The target is a VapC family toxin of a type II toxin-antitoxin system, from the Terrabacteria group.

Target sequence: MIVDTSAVMSILLEEPGYQDLAREIAAEQSYISAATVVELSAVAMRRLPPYGHRDCTRVLQALNVKVLPFTDEQANLAARAYQEYVKGSGHPAALNLGDVYSYAAAMDMDQRLAFVGEDFTHTDVRY

Starting binder: MSRREILDRTFDLLERILERDGDDNSPRARAAREVFLEILDAIAASDTTDEAERLLRAARRADA

Here is the predicted structure of the unmutated complex.
Amino acid sequence: MIVDTSAVMSILLEEPGYQDLAREIAAEQSYISAATVVELSAVAMRRLPPYGHRDCTRVLQALNVKVLPFTDEQANLAARAYQEYVKGSGHPAALNLGDVYSYAAAMDMDQRLAFVGEDFTHTDVRY
Amino acid sequence: MSRREILDRTFDLLERILERDGDDNSPRARAAREVFLEILDAIAASDTTDEAERLLRAARRADA
Repeated sequence: MIVDTSAVMSILLEEPGYQDLAREIAAEQSYISAATVVELSAVAMRRLPPYGHRDCTRVLQALNVKVLPFTDEQANLAARAYQEYVKGSGHPAALNLGDVYSYAAAMDMDQRLAFVGEDFTHTDVRY
Repeated sequence: MSRREILDRTFDLLERILERDGDDNSPRARAAREVFLEILDAIAASDTTDEAERLLRAARRADA
């Protein structure tokens, strides 16, 4: 699976269903975009000081999530997704900038996306 | 122990096992990750930490 920031944050915050999400991510080889790692660290530092970054790293290691390089192909996919799905575009997905990194990795790798919330459900990503 | 302390010690154990093996996909690494998932289930299933603490102690003894 490709892992979005929202999935890792759900586990760290122990949101309802986090244990099933953790098992789903661990059930196969999962990946996170290098761009998503930066977003995740920023969010976790804000939500879970002072150890937010370490906690993210520890969860990714515990679930055997590997970091994918953010490639030119993924940048093109992310830019197109931003035009179509961004908040304010009128599209119900209402993605923010960080969301398109995870979307692009999922589309480029042809893998399903692990996330929390409804925004991605309005895109063509598999989950 | 608090839920946070149990998680921190579980992470510490997993990190030691993975560092020692050098192979993230070894049978020992996979077994250690399953223990981590079992501890998450135990924390989620109860307002107390008693079962999670027992699982952590058993895993630490088995690794010794």

All structures and outcomes described here are computed predictions, and none has been measured.

What does the replacement E38K do, given that Glu38, in the binder's second helix, only grazes the target's Arg23? It is predicted to be harmless. Lys38 is just as distant, although the binder's Phe11 loses touch with the target's Ala62. Position 38 is probably too peripheral for its charge to matter. The starting binder remains the parent sequence, the one that each new design is built on and compared with until another improves on it.

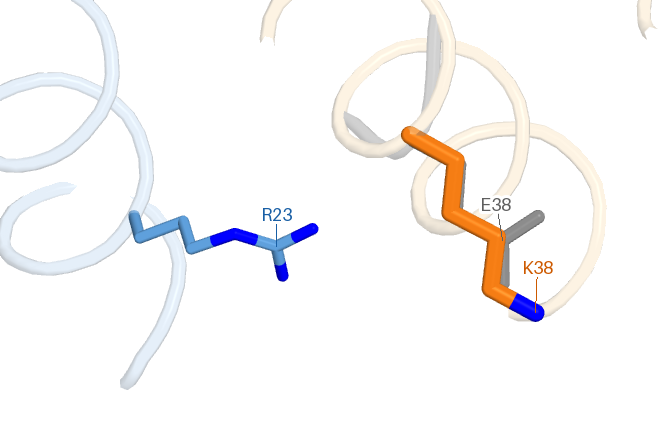
E38K beside the target's Arg23, with the old side chain in gray, the new one in orange and target residues in blue. In every panel, a dashed line is a polar contact in that particular model; a bond that most other predictions lack is treated as absent in the text.

The binder's Asp8, in the first helix, forms salt bridges with the target's Arg54 and Arg58, while its Asp41, in the second, pairs with the target's Arg23. What happens when D8L and D41E are made together? The predicted effect is negative, and no reliable binding arrangement emerges. Leucine cannot pair with arginine, which makes D8L a suspect, but this design cannot separate the two replacements. Neither is kept.

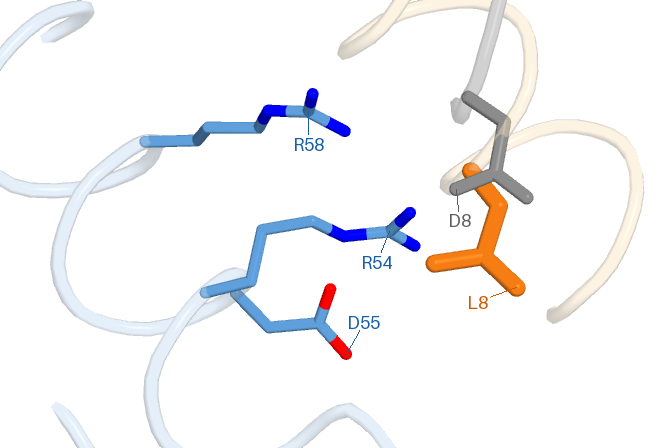
D8L with the target's Arg54, Asp55 and Arg58.

How does D8E fare, lengthening the binder's acid that pairs with the target's Arg54 and Arg58? The predicted effect is neutral, so the parent sequence stands. Glu8 keeps those salt bridges and the binder's Glu15 settles against the target's Arg58, but Glu8 also sits near the target's Asp55, whose like charge may offset any gain.

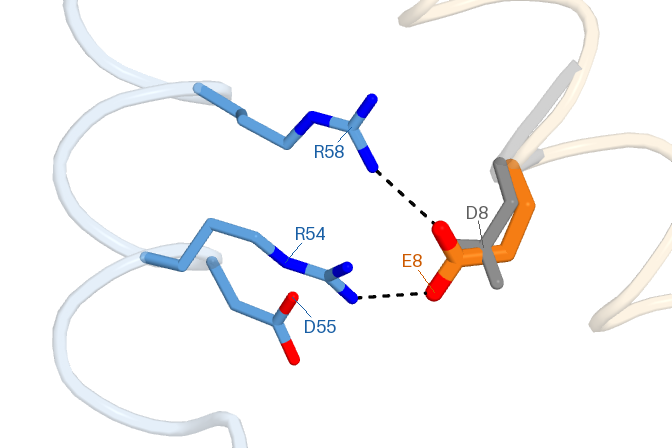
D8E among the target's Arg54, Asp55 and Arg58.

And D41E alone, at the binder's salt bridge to the target's Arg23? This replacement is expected to enhance affinity, and the design becomes the parent sequence. Glu41 holds the bridge and also rests against the target's Gln19, while the binder's Leu37 gains contact with the target's Ala26. The extra methylene seems to improve the fit along this target helix, which also points to D8L as the cause of the earlier pair's loss.

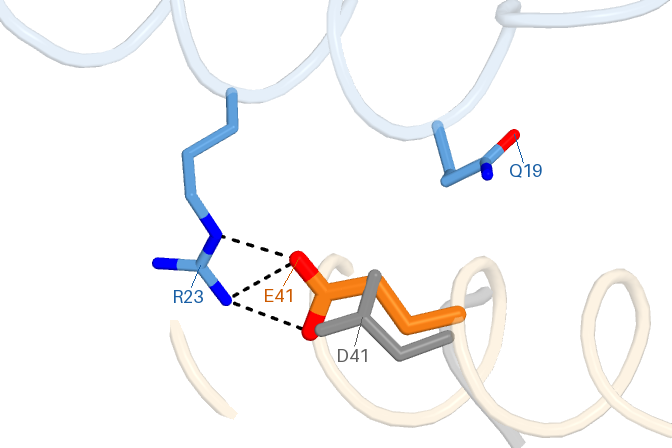
D41E with the target's Gln19 and Arg23.

Leu18, in the binder's first helix, lies against the target's Gln61. What comes of L18R? It is predicted to be helpful and is carried forward. Arg18 keeps the contact and adds a hydrogen bond to Gln61, plausibly because it combines a long aliphatic stem with a polar tip. Meanwhile the binder's Arg33 gives up its hydrogen bond to the backbone of Gln61 and gains contact with the target's Leu63.

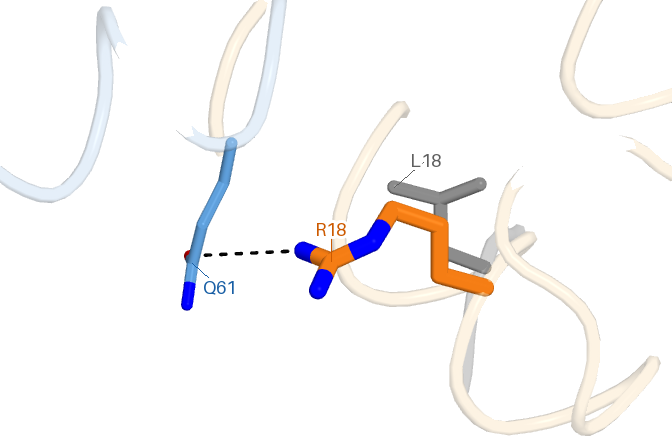
L18R next to the target's Gln61.

The binder's Asp8 still pairs with the target's Arg54 and Arg58, and now lies near the target's Asp55 too. What does D8E do in this parent sequence? It is predicted to be very harmful and is dropped. The binder has no dependable placement, so contacts cannot explain why a previously neutral replacement costs so much. Its effect apparently depends on the rest of the sequence.

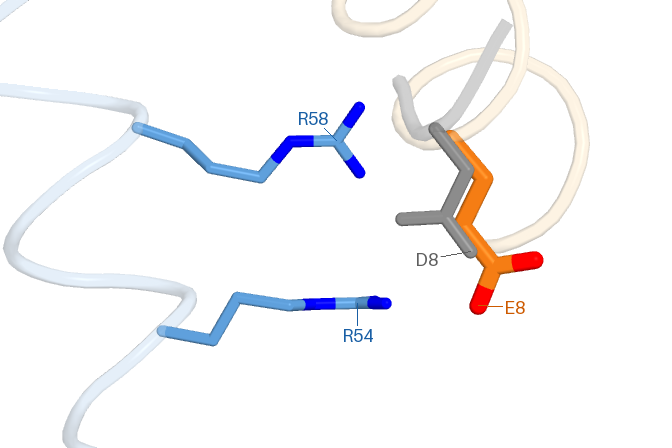
D8E overlaid on the parent's pose, with the target's Arg54 and Arg58.

What if D8S puts a small, uncharged side chain in place of the binder's aspartate facing those same target arginines? Affinity is expected to fall sharply, and Asp8 stays. Ser8 only brushes the target's Arg58, and the binder's Arg4 loses its salt bridge to the target's Asp55. The acid may help hold this whole end of the helix against the target.

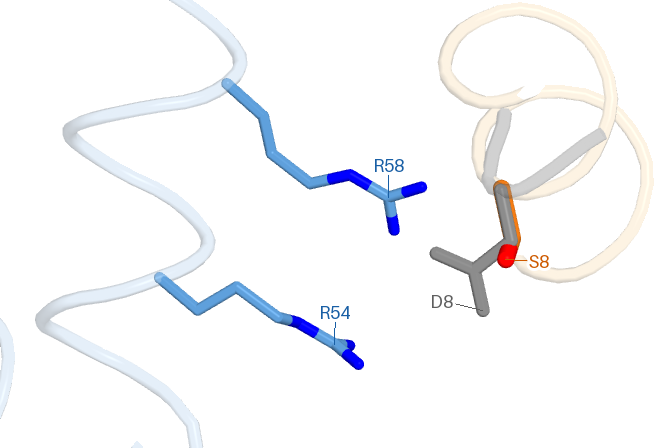
D8S near the target's Arg54 and Arg58.

The binder's Glu41 touches the target's Gln19 and pairs with its Arg23. How does the charge reversal E41K turn out? The predicted effect is strongly negative, with no trustworthy model of the complex, and Glu41 is retained. Lysine would turn an attraction to Arg23 into a repulsion, the likely reason this reversal costs so much more than the one at position 38.

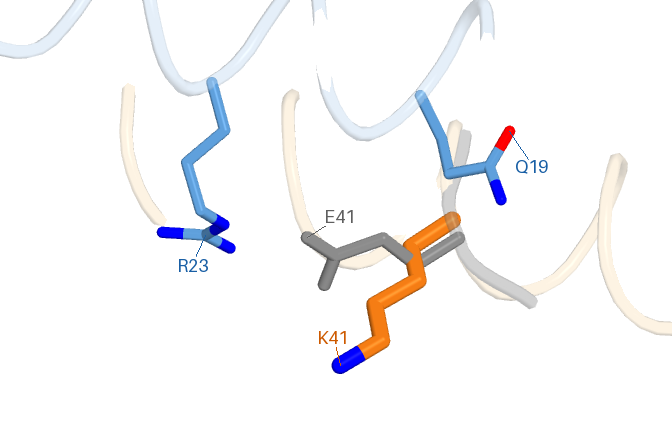
E41K overlaid on the parent's pose, with the target's Gln19 and Arg23.

Leu37, in the binder's second helix, nestles against the target's Ala22, Arg23 and Ala26. What follows from L37V? It is expected to reduce affinity greatly and is set aside. Val37 still meets Ala22 and Arg23 but no longer reaches Ala26. The binder's Asn25 gains a hydrogen bond to the target's Asn64, while its Arg33 loses one to the backbone of the target's Ala62. Valine is probably too short for this shallow patch, and it also favors a helix less than leucine does.

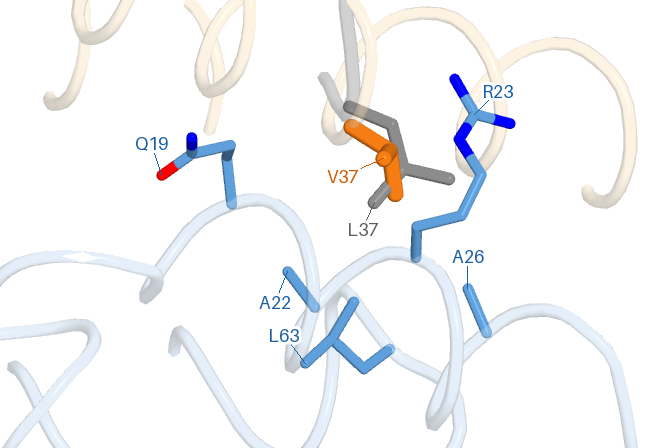
L37V with the target's Gln19, Ala22, Arg23, Ala26 and Leu63.

Arg4, early in the binder's first helix, pairs with the target's Asp55 but also sits close to the like charge of the target's Arg54. What is the net result of R4N? It is predicted to be very harmful, leaving the binding arrangement uncertain, and Arg4 stays. Asparagine removes attraction and repulsion together, so the salt bridge seems to be worth more than the repulsion costs.

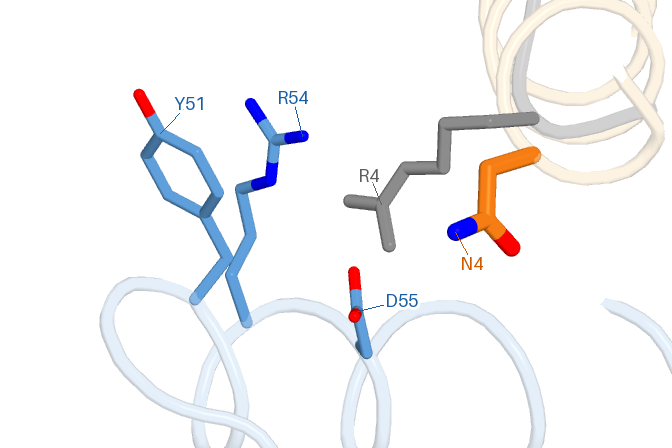
R4N overlaid on the parent's pose, with the target's Tyr51, Arg54 and Asp55.

E41D shortens the binder's acid that meets the target's Gln19 and Arg23, and L55I alters a third-helix binder residue with no lasting target contact. How do they fare together? The predicted effect is negative, and neither is kept. Asp41 still pairs with Arg23 but misses Gln19, the binder's Leu37 loses the target's Ala26, and Ile55 remains off the interface. This mirrors the earlier gain from D41E, suggesting that the shorter acid is responsible, though L55I may contribute.

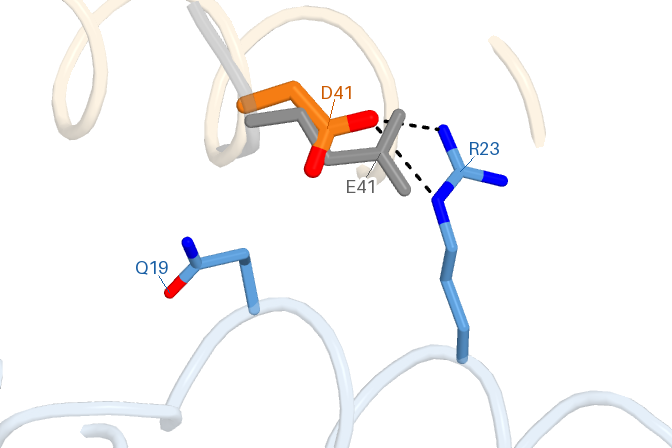
E41D with the target's Gln19 and Arg23.

Glu34, in the binder's second helix, also forms a salt bridge with the target's Arg23. What does an aromatic ring do there, in E34F? Predicted affinity drops steeply, and the complex cannot be modelled with confidence. A ring can stack against arginine, but here it apparently cannot stand in for an opposite charge. The parent sequence keeps Glu34.

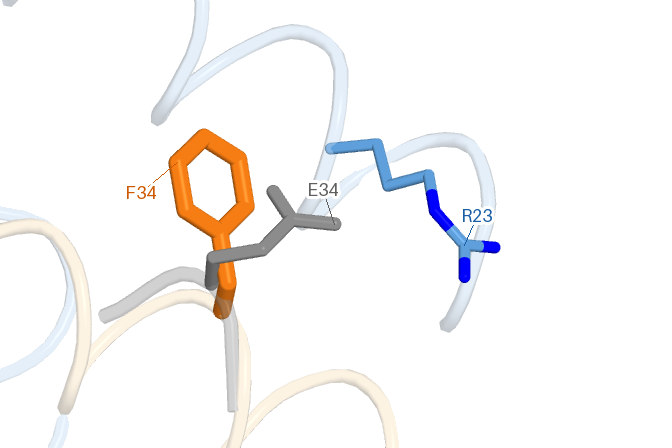
E34F beside the target's Arg23.

The binder's Arg18 lies against the target's Gln61 and hydrogen-bonds to it. What about another hydrogen-bonding side chain, with R18Q? The predicted effect is strongly negative, with no settled position for the binder, so Arg18 remains. Polarity alone seems insufficient. Glutamine may offer neither arginine's reach nor leucine's nonpolar surface, though no contacts are available to confirm this.

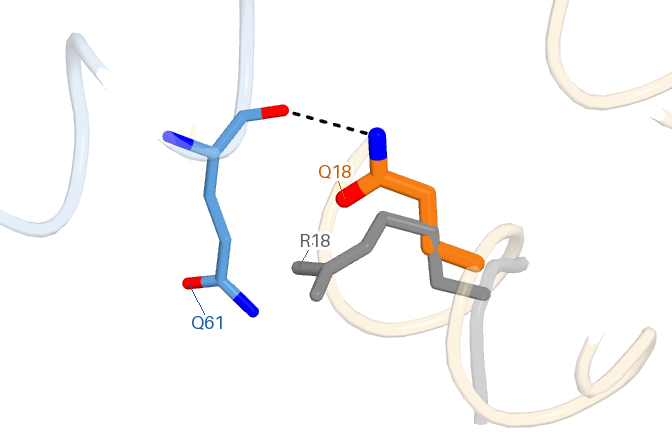
R18Q next to the target's Gln61.

The binder's Asp8 pairs with the target's Arg54 and Arg58, and its Ile43, in the second helix, just skims the target's Glu14 and Tyr18. What happens when D8E is combined with I43F? The pair is predicted to be helpful, and both replacements enter the parent sequence. Glu8 now bridges only to Arg54 and is clear of the target's Asp55, while Phe43 only skims Tyr18. Since D8E alone is predicted to be very harmful in the same parent, Phe43 appears to make the difference when Glu8 is present. The contacts do not show how, and I43F is not tried alone.

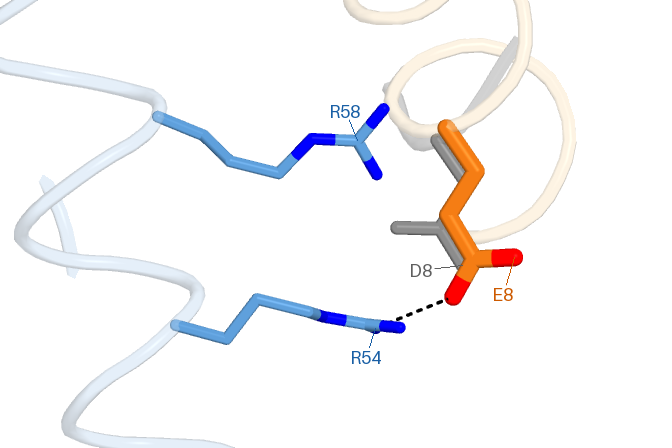
D8E with the target's Arg54 and Arg58.

With the binder's Glu8 paired to the target's Arg54, what does E8M do? It is expected to reduce affinity substantially and is discarded. Met8 makes only glancing contact with the target's Arg54, Asp55 and Arg58. Methionine offers similar length without the charge, and together with the serine and leucine designs, this suggests that position 8 needs an acid.

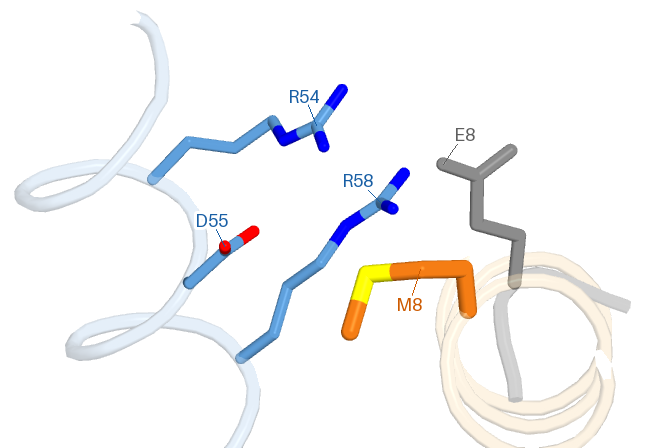
E8M among the target's Arg54, Asp55 and Arg58.

Asp24, in the loop between the binder's first and second helices, forms a salt bridge with the target's Lys66. What is the effect of D24P? The predicted effect is positive, and this design becomes the parent sequence. The bridge disappears, and Pro24 rests against the target's Asn64 instead. Proline may stiffen the loop in a suitable shape, which together with the new contact could outweigh a salt bridge at the edge of the interface.

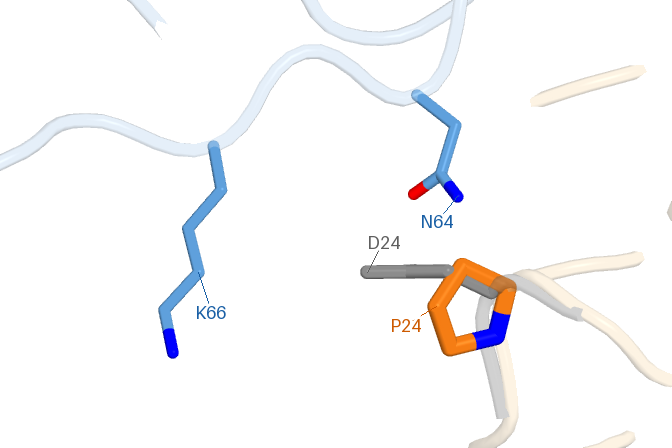
D24P with the target's Asn64 and Lys66.

Next in that binder loop, Asn25 hydrogen-bonds to the target's Asn64. Where does N25H lead? It is predicted to be very harmful, and Asn25 stays. His25 hydrogen-bonds to the target's Gln29 instead. The new partner appears to be a poor substitute, perhaps because the bond to Asn64 helps position the loop, or because the bulkier ring fits the turn less well.

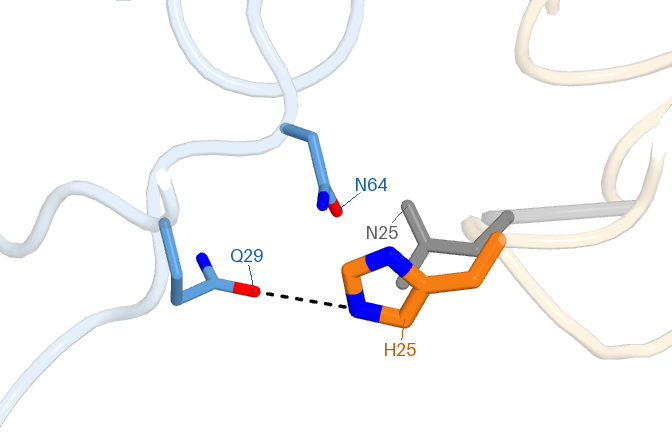
N25H with the target's Gln29 and Asn64.

Arg3, at the start of the binder's first helix, pairs with the target's Glu14. Does R3K change anything? It is predicted to be harmless but brings no clear gain, so the parent sequence keeps Arg3. Lys3 preserves the salt bridge and also leans against Glu14, suggesting that either positive side chain serves here.

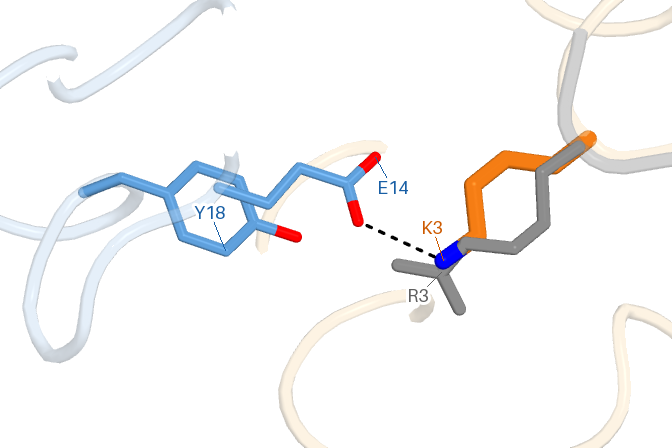
R3K with the target's Glu14 and Tyr18.

The binder's Arg4 pairs with the target's Asp55, close to its Arg54. The binder's Ala44, in the second helix, fits against the target's Tyr18 and Gln19 and makes a backbone hydrogen bond to Tyr18. What do R4H and A44F do together? They are expected to reduce affinity severely, no credible complex is found, and neither is adopted. Histidine is shorter than arginine and mostly uncharged, while phenylalanine may crowd a space that suits alanine. Either or both could be responsible.

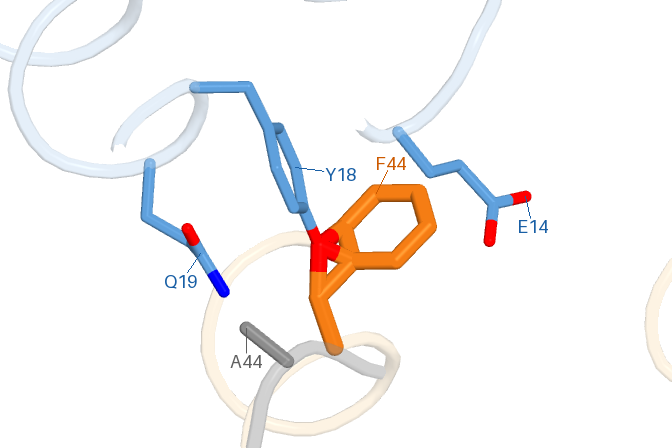
A44F with the target's Glu14, Tyr18 and Gln19.

The best design overall carries D8E, L18R, D24P, D41E and I43F. It is predicted to be far better than the starting binder, and its interface is modelled with confidence.

Final binder: MSRREILERTFDLLERIRERDGDPNSPRARAAREVFLEILEAFAASDTTDEAERLLRAARRADA

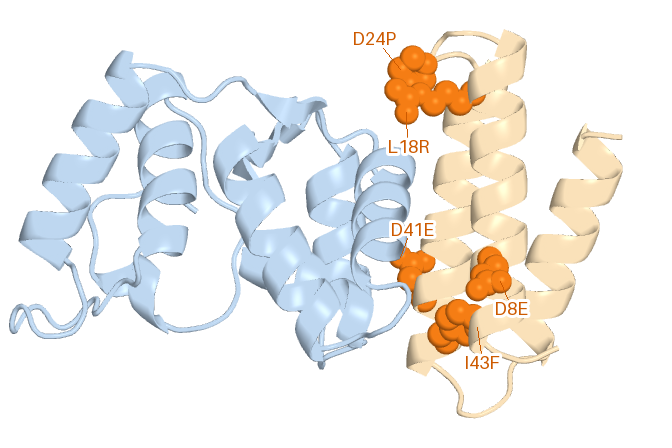
The whole final complex, with the target in pale blue, the binder in pale orange and the side chains that differ from the start as orange spheres.

What does this target want from a binder? The predictions favor a nonpolar center flanked by complementary charges. In the center, the binder's Phe11, Leu14 and Phe36 gather around the target's Ala62, and its Leu40 and Ala44 meet the target's Tyr18, although none of these is varied alone. Binder position 37 favors leucine, long enough to reach the target's Ala26.

Around that center, the predictions favor acids at binder positions 34 and 41 for the target's Arg23, with glutamate preferred at 41. They also favor an acid at 8 for the target's Arg54, its best length depending on the surrounding sequence, while the binder's untested Asp12 and Glu15 pair with the target's Arg58. Position 3 takes arginine or lysine opposite the target's Glu14, and position 4 favors arginine opposite the target's Asp55. In the binder's loop, Pro24 and Asn25 suit the target's Asn64. The binder's Arg18, and its Phe43 alongside Glu8, are also favored, though neither has a firm target contact in the final model.

The predictions argue against removing or reversing the binder's charges at 4, 8, 34 and 41, shortening Leu37, and placing glutamine at 18 or histidine at 25. Bulk at 44 is suspect, but is tested only alongside another replacement.